# Nanobody replacements against a DUF3791 domain-containing protein

The target was a DUF3791 domain-containing protein from Lentisphaerota.

Target sequence: MTQEEKKLAFISFCVEEYKTRIGAEGGKVMDFFRRNGVLDYLLENYEVLHSFGANEIIKDIECFLRNRNKSL

Starting nanobody, numbered sequentially along the chain: QVKLQESGGGLVQPGGSLRLSCASSVPLRNFNIAGWYRQAPGKQRELVAGILRGGSTAYADSVKGRFTISRDDAKNTVFLQMNSLTTEDTAVYYCNAIALSGSSTYSYWGQGTQVTVSS

Modelled complex:
């Protein structure tokens, strides 16, 4: 896979895991991540973040959102 | 200004050990992610190890089982314990930390410390 394809797969993984954890709809999660800088955060830190498991990544995303006073 | 300062590099024989330190001018609790990267001559910088605020760690395959990242919040320091070193580990090692502040993210880098593994 190209580096771009790996990053897109990682984003999809994060969206799916967050969707499942929160009980939200996938389209709403993706839009929420885009609007609140989560996608950029995940892409910018792909190299380190993609090596962590789902629980750790979701906790990290929640911390990111909490620091920005955002919730779905 | 946030500053990260690496130390602990040096010359070591194959099979030896080194412990790198990354001292932060601010509390480590300000960082969501901290990590060690390395760059050997003529190569791109690569991730060596990362640690999240919650304590979870991740490693590059090439160092797994030999290197250990840790953090000491009381000392504001991130460590990299490097064991069973080989010549392939020769590189400049950089500390990196990612802070979340308000609506922004900030990436900080140290200046690096040289590790040389040679007979």
């Amino acid at each position: 896979m190209t580096q771009e394809e790996k990053k897109l797969a990682f984003i999809s993984f994060c969206v799916e895991e967050y969707k499942t954890r929160i009980g939200a709809e996938g389209g709403k999660v993706m839009d929420f991540f885009r609007r609140n800088g989560v996608l950029d955060y995940l892409l910018e830190n792909y190299e380190v973040l993609h090596s962590f498991g789902a629980n750790e990544i979701i906790k990290d995303i929640e911390c990111f959102l909490r620091n920005r006073n955002k919730s779905l | 200004q946030v500053k990260l300062q690496e130390s602990g590099g040096g010359l070591v024989q194959p099979g030896g050990s080194l412990r790198l330190s990354c001292a932060s001018s601010v509390p480590l609790r300000n960082f969501n992610i901290a990590g060690w990267y390395r760059q050997a001559p003529g190569k791109q910088r690569e991730l060596v190890a990362g640690i999240l605020r919650g304590g979870s760690t991740a490693y590059a395959d090439s160092v797994k089982g030999r290197f250990t990242i840790s953090r000491d919040d009381a000392k504001n320091t991130v460590f990299l314990q490097m064991n069973s070193l080989t010549t392939e580990d020769t590189a400049v090692y950089y500390c990196n930390a990612i802070a979340l502040s308000g609506s922004s993210t900030y990436s900080y880098w140290g200046q690096g410390t040289q590790v040389t593994v040679s007979s």

All structures and effects described here came from computation, and none was measured by experiment.

## 1. Gly54 to Ile

Replacing Gly54 in CDR2 with Ile raised the predicted affinity. The glycine had made no consistent contact, whereas the isoleucine lay against Glu56, Lys59 and Cys63 on a target helix. Glutamate and lysine carry methylene groups beneath their charged tips, so the gain probably came from covering this partly nonpolar surface. The variant became the parent sequence.

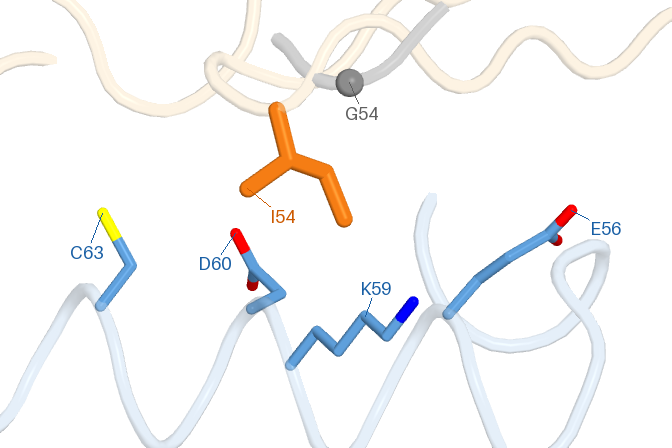
Gly54 to Ile beside Glu56, Lys59, Asp60 and Cys63, with the old residue in gray, the new one in orange and the target's residues in blue. Dashes in these pictures mark polar contacts in a single prediction; the text follows the consensus of the predictions, so the two can differ.

## 2. Ala58 to Ile

Changing Ala58 in CDR2 to Ile gave a poorer predicted binder. The alanine had rested against Ser51 and Phe52 in a target loop, and the isoleucine kept those neighbors while also reaching the target's Val48. The extra contact did not pay, perhaps because a branched side chain fitted less comfortably than a methyl group. Ala58 stayed.

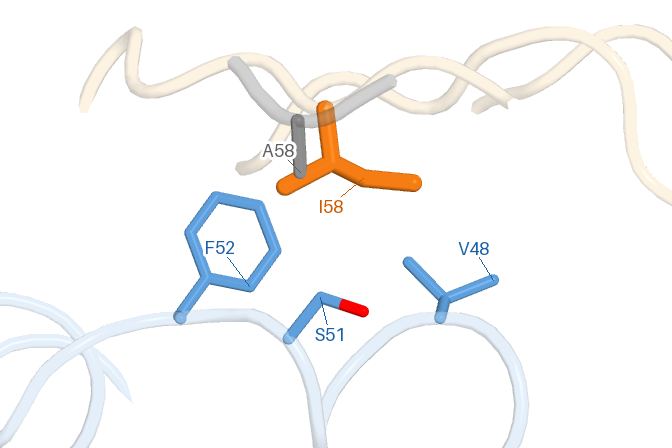
Ala58 to Ile, with the target's Val48, Ser51 and Phe52.

## 3. Ala58 to Pro

With Ala58 changed to Pro, predicted affinity fell steeply. The complex could not be modelled reliably, so the fate of the contacts with the target's Ser51 and Phe52 was unknown. Proline removes the backbone NH and restricts the chain, which may have distorted this end of CDR2. Neither replacement suited the position as well as alanine, which was retained.

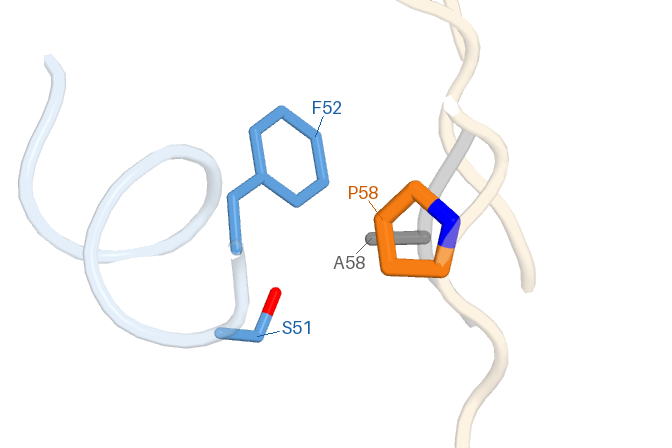
Ala58 to Pro next to Ser51 and Phe52 of the target.

## 4. Gly102 to Lys

Gly102 to Lys, in CDR3, left predicted affinity essentially unchanged. The glycine backbone had hydrogen-bonded to the target's Arg68, while the lysine only grazed Asn67, Arg68 and Asn69. The binder's Ser103 also lost its backbone bond to Arg68. In exchange, the binder's Asn32 bonded to the target's Asp60, and its Leu100 reached the target's Asn67. Gains and losses apparently cancelled, and the parent sequence was kept.

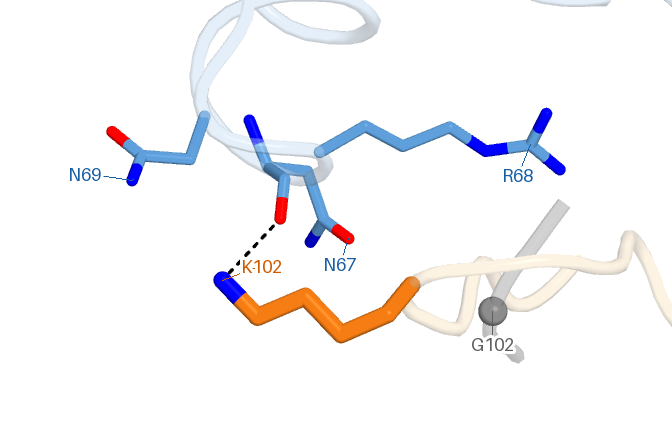
Gly102 to Lys near the target's Asn67, Arg68 and Asn69.

## 5. Leu52 to Phe and Arg53 to Glu

The paired CDR2 replacements Leu52 to Phe and Arg53 to Glu came out far behind in the prediction. In the parent sequence, the binder's Leu52 had sat against the target's Phe52 and Asp60, and Arg53 against the target's Cys63. No dependable binding mode emerged for the variant. A rigid ring may have crowded the leucine's site, or the new carboxylate may have been unwelcome near the target's Asp60. The two effects could not be separated, and both replacements were dropped.

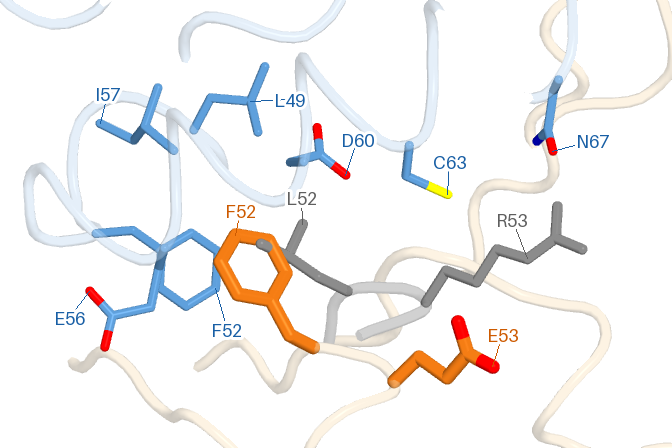
Leu52 to Phe and Arg53 to Glu, with target residues including Phe52, Asp60 and Cys63.

## 6. Ile98 to Leu

Replacing Ile98 in CDR3 with Leu was expected to reduce affinity greatly. The isoleucine had leaned on the target's Asn45, but the leucine variant could not be placed with any certainty. These side chains are isomers, which suggested that shape mattered more than hydrophobicity: isoleucine branches next to the backbone and favors an extended chain. That lone contact did not explain so large a loss. Ile98 remained.

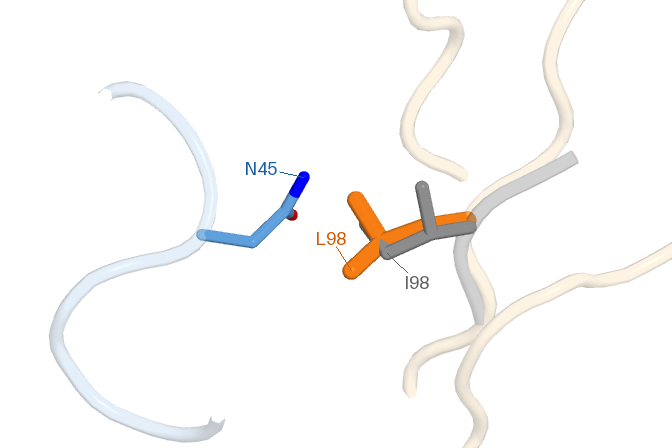
Ile98 to Leu alongside the target's Asn45.

## 7. Ser56 to Leu

When Ser56 in CDR2 was changed to Leu, the design was predicted to bind much worse. The serine had nestled against the target's Phe52 and Glu56, and the variant gave no trustworthy model. Leucine might suit an aromatic neighbor, but it offers a carboxylate no polar partner, so losing the hydroxyl was a plausible cost. The replacement was discarded.

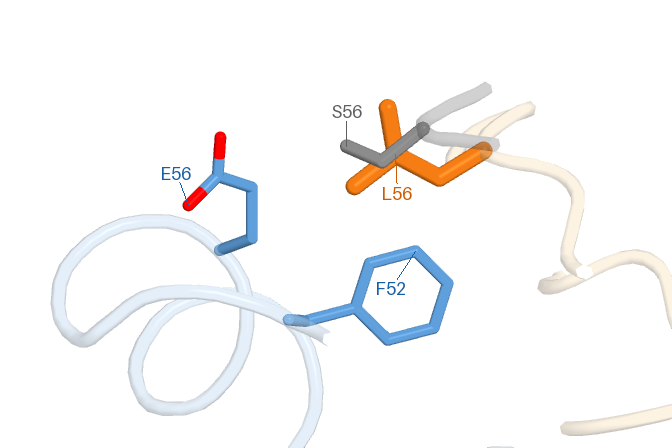
Ser56 to Leu, shown with Phe52 and Glu56 of the target.

## 8. Leu100 to Phe

Leu100 to Phe, in CDR3, lowered the predicted affinity. The leucine had contacted the target's Phe64, and the phenylalanine touched both Phe64 and Tyr41. An aromatic cluster looks attractive, and the contacts alone did not account for the decline. The larger ring may have been awkward for the loop to accommodate. The parent sequence kept Leu100.

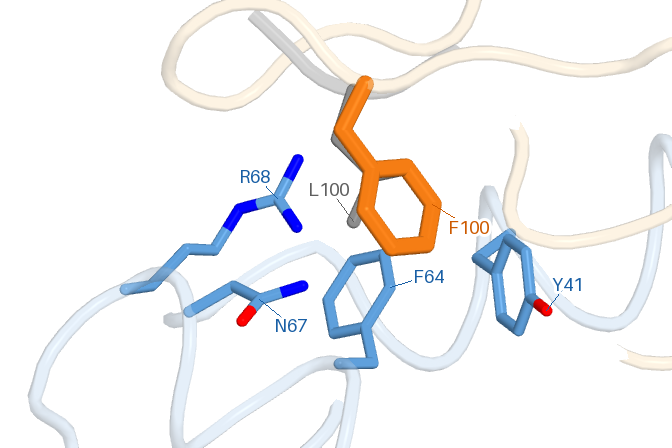
Leu100 to Phe among the target's Tyr41, Phe64, Asn67 and Arg68.

## 9. Ile98 to Met and Ser101 to Arg

Combining Ile98 to Met with Ser101 to Arg in CDR3 produced a much poorer predicted binder. The methionine lay against the target's Tyr41 instead of Asn45. The serine had brushed the target's Arg68, whereas the new arginine found no lasting partner. The binder's Leu100 gained contact with the target's Asn67 and Arg68, while its Ala58 parted from the target's Ser51.

Methionine, like leucine in step 6, lacks isoleucine's branch near the backbone. However, the added positive charge near Arg68 could also have hurt, so neither replacement could be singled out. Both were set aside.

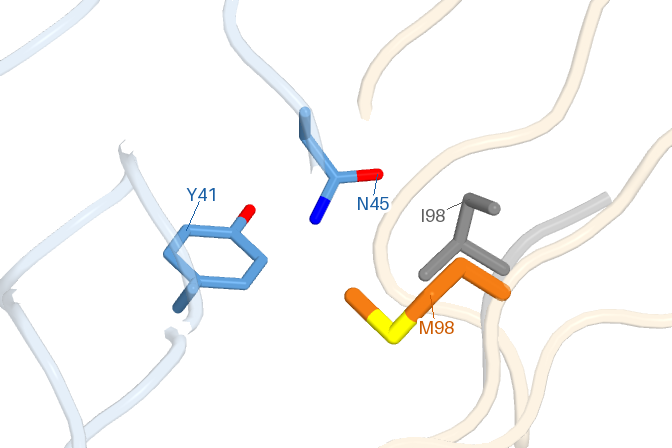
Ile98 to Met with the target's Tyr41 and Asn45.

## 10. Ser56 to Val

Predicted affinity dropped sharply when Ser56 was replaced with Val. The model was too uncertain to show what became of the serine's contacts with the target's Phe52 and Glu56. Valine is smaller than leucine but equally unable to hydrogen-bond through its side chain, so the result again pointed toward a need for polarity. Ser56 was retained.

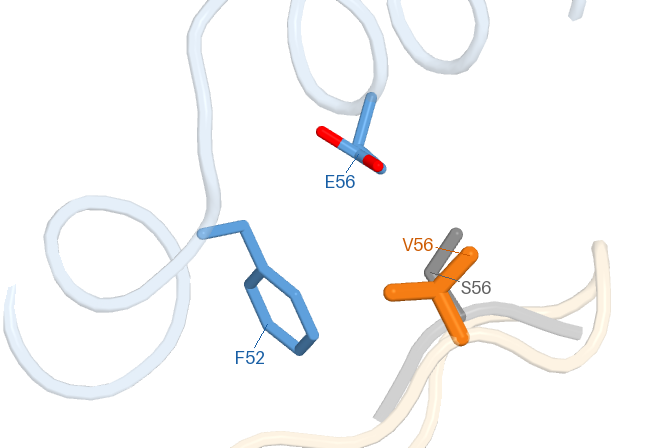
Ser56 to Val beside the target's Phe52 and Glu56.

## 11. Ser56 to Trp

Ser56 to Trp left the design far behind the parent sequence in the prediction. Once more, no credible arrangement of the complex was found. An indole has an NH donor, but it is mostly a large nonpolar surface, and probably could not stand in for a small hydroxyl between the target's Phe52 and Glu56. It was not carried forward.

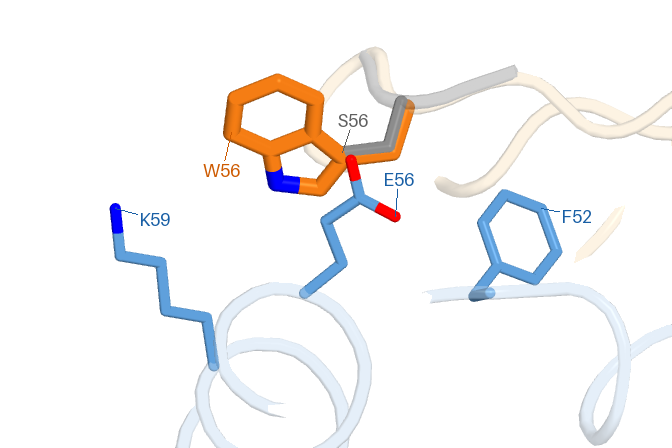
Ser56 to Trp, with the variant laid onto the earlier design's pose near the target's Phe52, Glu56 and Lys59.

## 12. Gly50 to Val and Ser103 to Thr

Gly50 to Val in CDR2, together with Ser103 to Thr in CDR3, was predicted to bind worse. The valine made fuller contact with the target's Val48 and Phe52, which the glycine had only skimmed. The threonine lost the serine's backbone hydrogen bond to the target's Arg68, and merely brushed that residue, Arg35 and Gly37. The binder's Ala58 also left the target's Ser51. Either crowding by the valine or a shift in CDR3 could have been responsible, and neither replacement was kept.

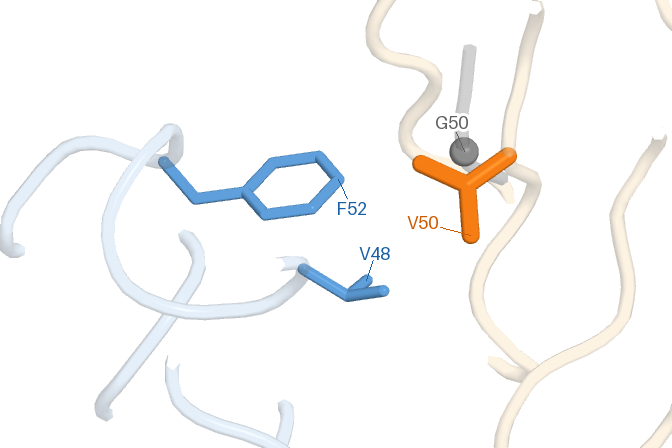
Gly50 to Val facing Val48 and Phe52 of the target.

## 13. Ile33 to Ala and Thr57 to Ile

With Ile33 to Ala in CDR1 and Thr57 to Ile in CDR2, predicted affinity fell a long way. Ile33 had filled a largely hydrophobic patch formed by the target's Tyr41, Asn45, Val48 and Leu49, whereas Thr57 had only just reached the target's Phe52. The variant could not be positioned reliably. Stripping Ile33 down to a methyl group seemed the likelier cause, although this pair could not establish that. The parent sequence stood.

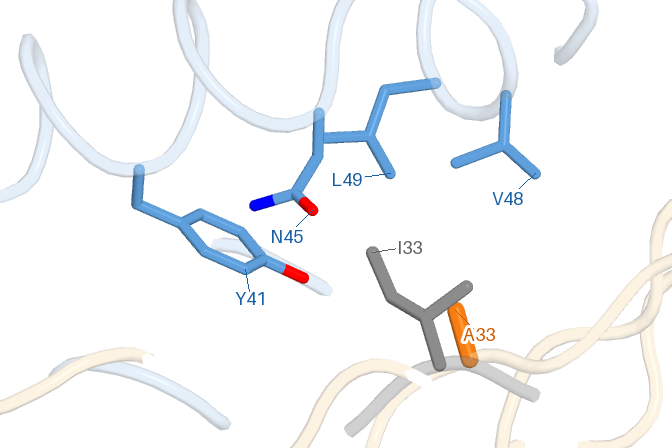
Ile33 to Ala against the target's Tyr41, Asn45, Val48 and Leu49.

## 14. Ser56 to Tyr

Replacing Ser56 with Tyr gave a poorer predicted binder, though the loss was smaller than with Leu, Val or Trp. The tyrosine kept contact with the target's Phe52 and Glu56 and reached Lys59, to which it hydrogen-bonded. The binder's Ile54 gained contact with the target's Asp60, but its Ser103 lost the backbone bond to the target's Arg68.

Size alone could not explain the series, since tyrosine fared better than valine. A hydroxyl appeared to help here, and to serve best on a small side chain. Serine stayed.

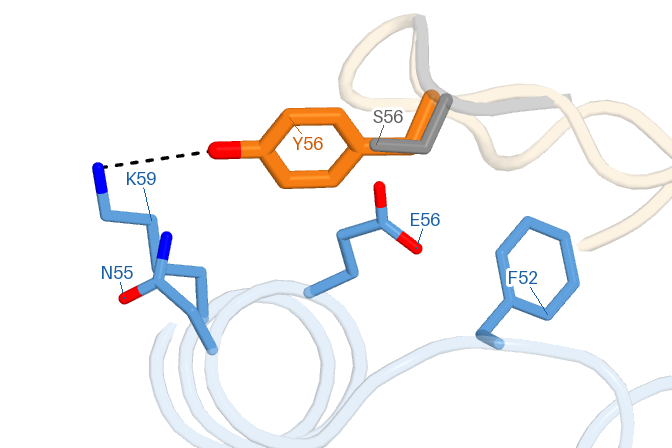
Ser56 to Tyr with the target's Phe52, Asn55, Glu56 and Lys59.

## 15. Leu100 to Pro

Changing Leu100 to Pro was expected to enhance affinity greatly. Where the leucine had touched the target's Phe64, the proline fitted against Phe64, Asn67 and Arg68. The binder's Asn32 now met Phe64 and hydrogen-bonded to Asn67, and its Ile54 reached the target's Asp60. The Ala58 contact with the target's Ser51 and the Ser103 backbone bond to the target's Arg68 were lost.

Proline probably stiffened CDR3 in a suitable conformation while presenting a compact nonpolar ring, which would also fit the setback with bulkier phenylalanine. This variant became the parent sequence.

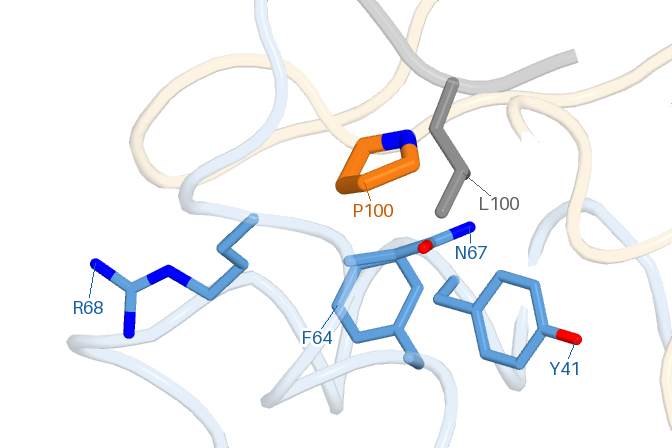
Leu100 to Pro beside Tyr41, Phe64, Asn67 and Arg68 of the target.

## 16. Arg53 to Leu and Thr57 to Ile

Arg53 to Leu and Thr57 to Ile, both in CDR2, together came out ahead in the prediction. The arginine had touched the target's Cys63 and hydrogen-bonded to Asn67, but its positive charge lay close to the target's Lys70. The leucine kept the Cys63 contact while shedding both the bond and the repulsion. Binder position 57 remained in only glancing contact with the target's Phe52.

Relief of the charge conflict was a plausible explanation, although neither replacement was tested alone. The result also strengthened the suspicion that Ala33 had caused the loss in step 13. Both replacements entered the parent sequence.

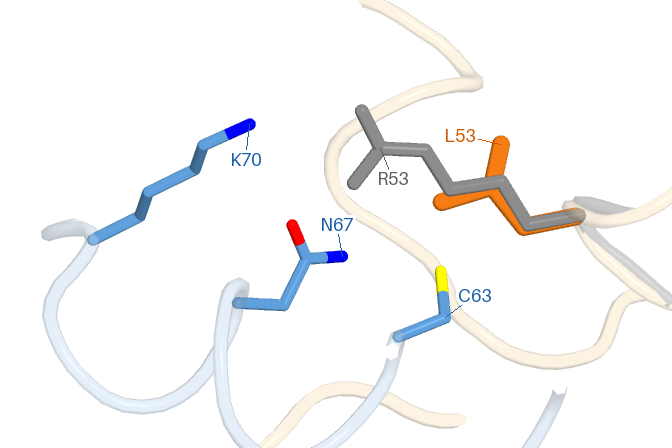
Arg53 to Leu near the target's Cys63, Asn67 and Lys70.

## 17. Pro100 to Thr

Pro100 to Thr lowered the predicted affinity. The threonine still met the target's Phe64 and Arg68 but no longer reached Asn67, and the binder's Ser104 lost a hydrogen bond to the target's Asp40. Since threonine is also compact, small size was apparently not enough, and proline's hold on the backbone probably mattered too. Pro100 was kept.

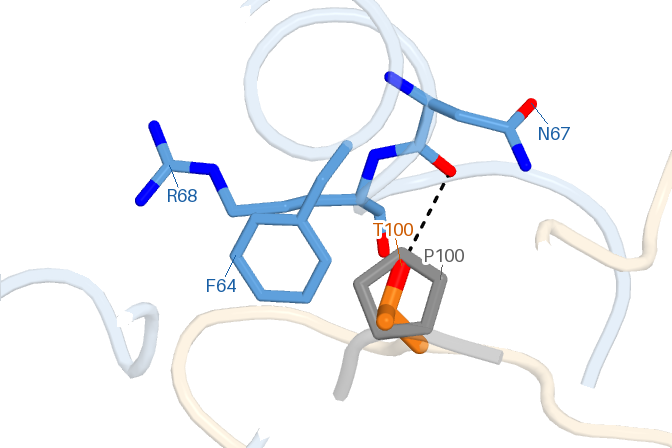
Pro100 to Thr with the target's Phe64, Asn67 and Arg68.

## The final design and what the target favored

The best design came from step 16 and carried Arg53 to Leu, Gly54 to Ile, Thr57 to Ile and Leu100 to Pro. It was predicted to bind far better than the starting nanobody, and its interface was modelled with confidence.

Final sequence: QVKLQESGGGLVQPGGSLRLSCASSVPLRNFNIAGWYRQAPGKQRELVAGILLIGSIAYADSVKGRFTISRDDAKNTVFLQMNSLTTEDTAVYYCNAIAPSGSSTYSYWGQGTQVTVSS

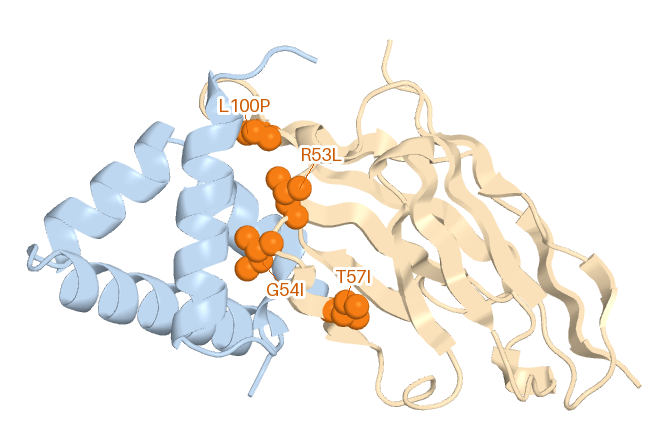
The whole final complex, with the target in pale blue, the binder in pale orange and the side chains that differ from the start as orange spheres.

The predictions favored aliphatic side chains over much of the interface. The binder's Ile33 and Ile98 covered the target's Tyr41 and Asn45, with Ile33 extending to Val48 and Leu49, and framework Leu47 lay against the target's Glu47 and Val48. In CDR2, Leu52 met the target's Leu49, Phe52 and Asp60, while Leu53 and Ile54 covered the helix around Cys63. In CDR3, a compact, rigid Pro100 suited the target's Phe64, Asn67 and Arg68.

Small polar residues supplied hydrogen bonds around these contacts: the binder's Asn32, Ser56, Ser104 and Thr105 bonded to the target's Asn67, Glu56, Asp40 and Glu44, respectively.

The predictions argued against replacing the small Ser56 or Ala58 beside the target's Phe52, exchanging Ile98 even for its isomer, or putting an aromatic ring at binder position 100. Less firmly, because the evidence came from paired replacements, they argued against trimming Ile33 or keeping a positive charge at binder position 53, near the target's Lys70. Added bulk was favored at the vacant position 54, but elsewhere a side chain that reached more of the target often made a poorer predicted binder.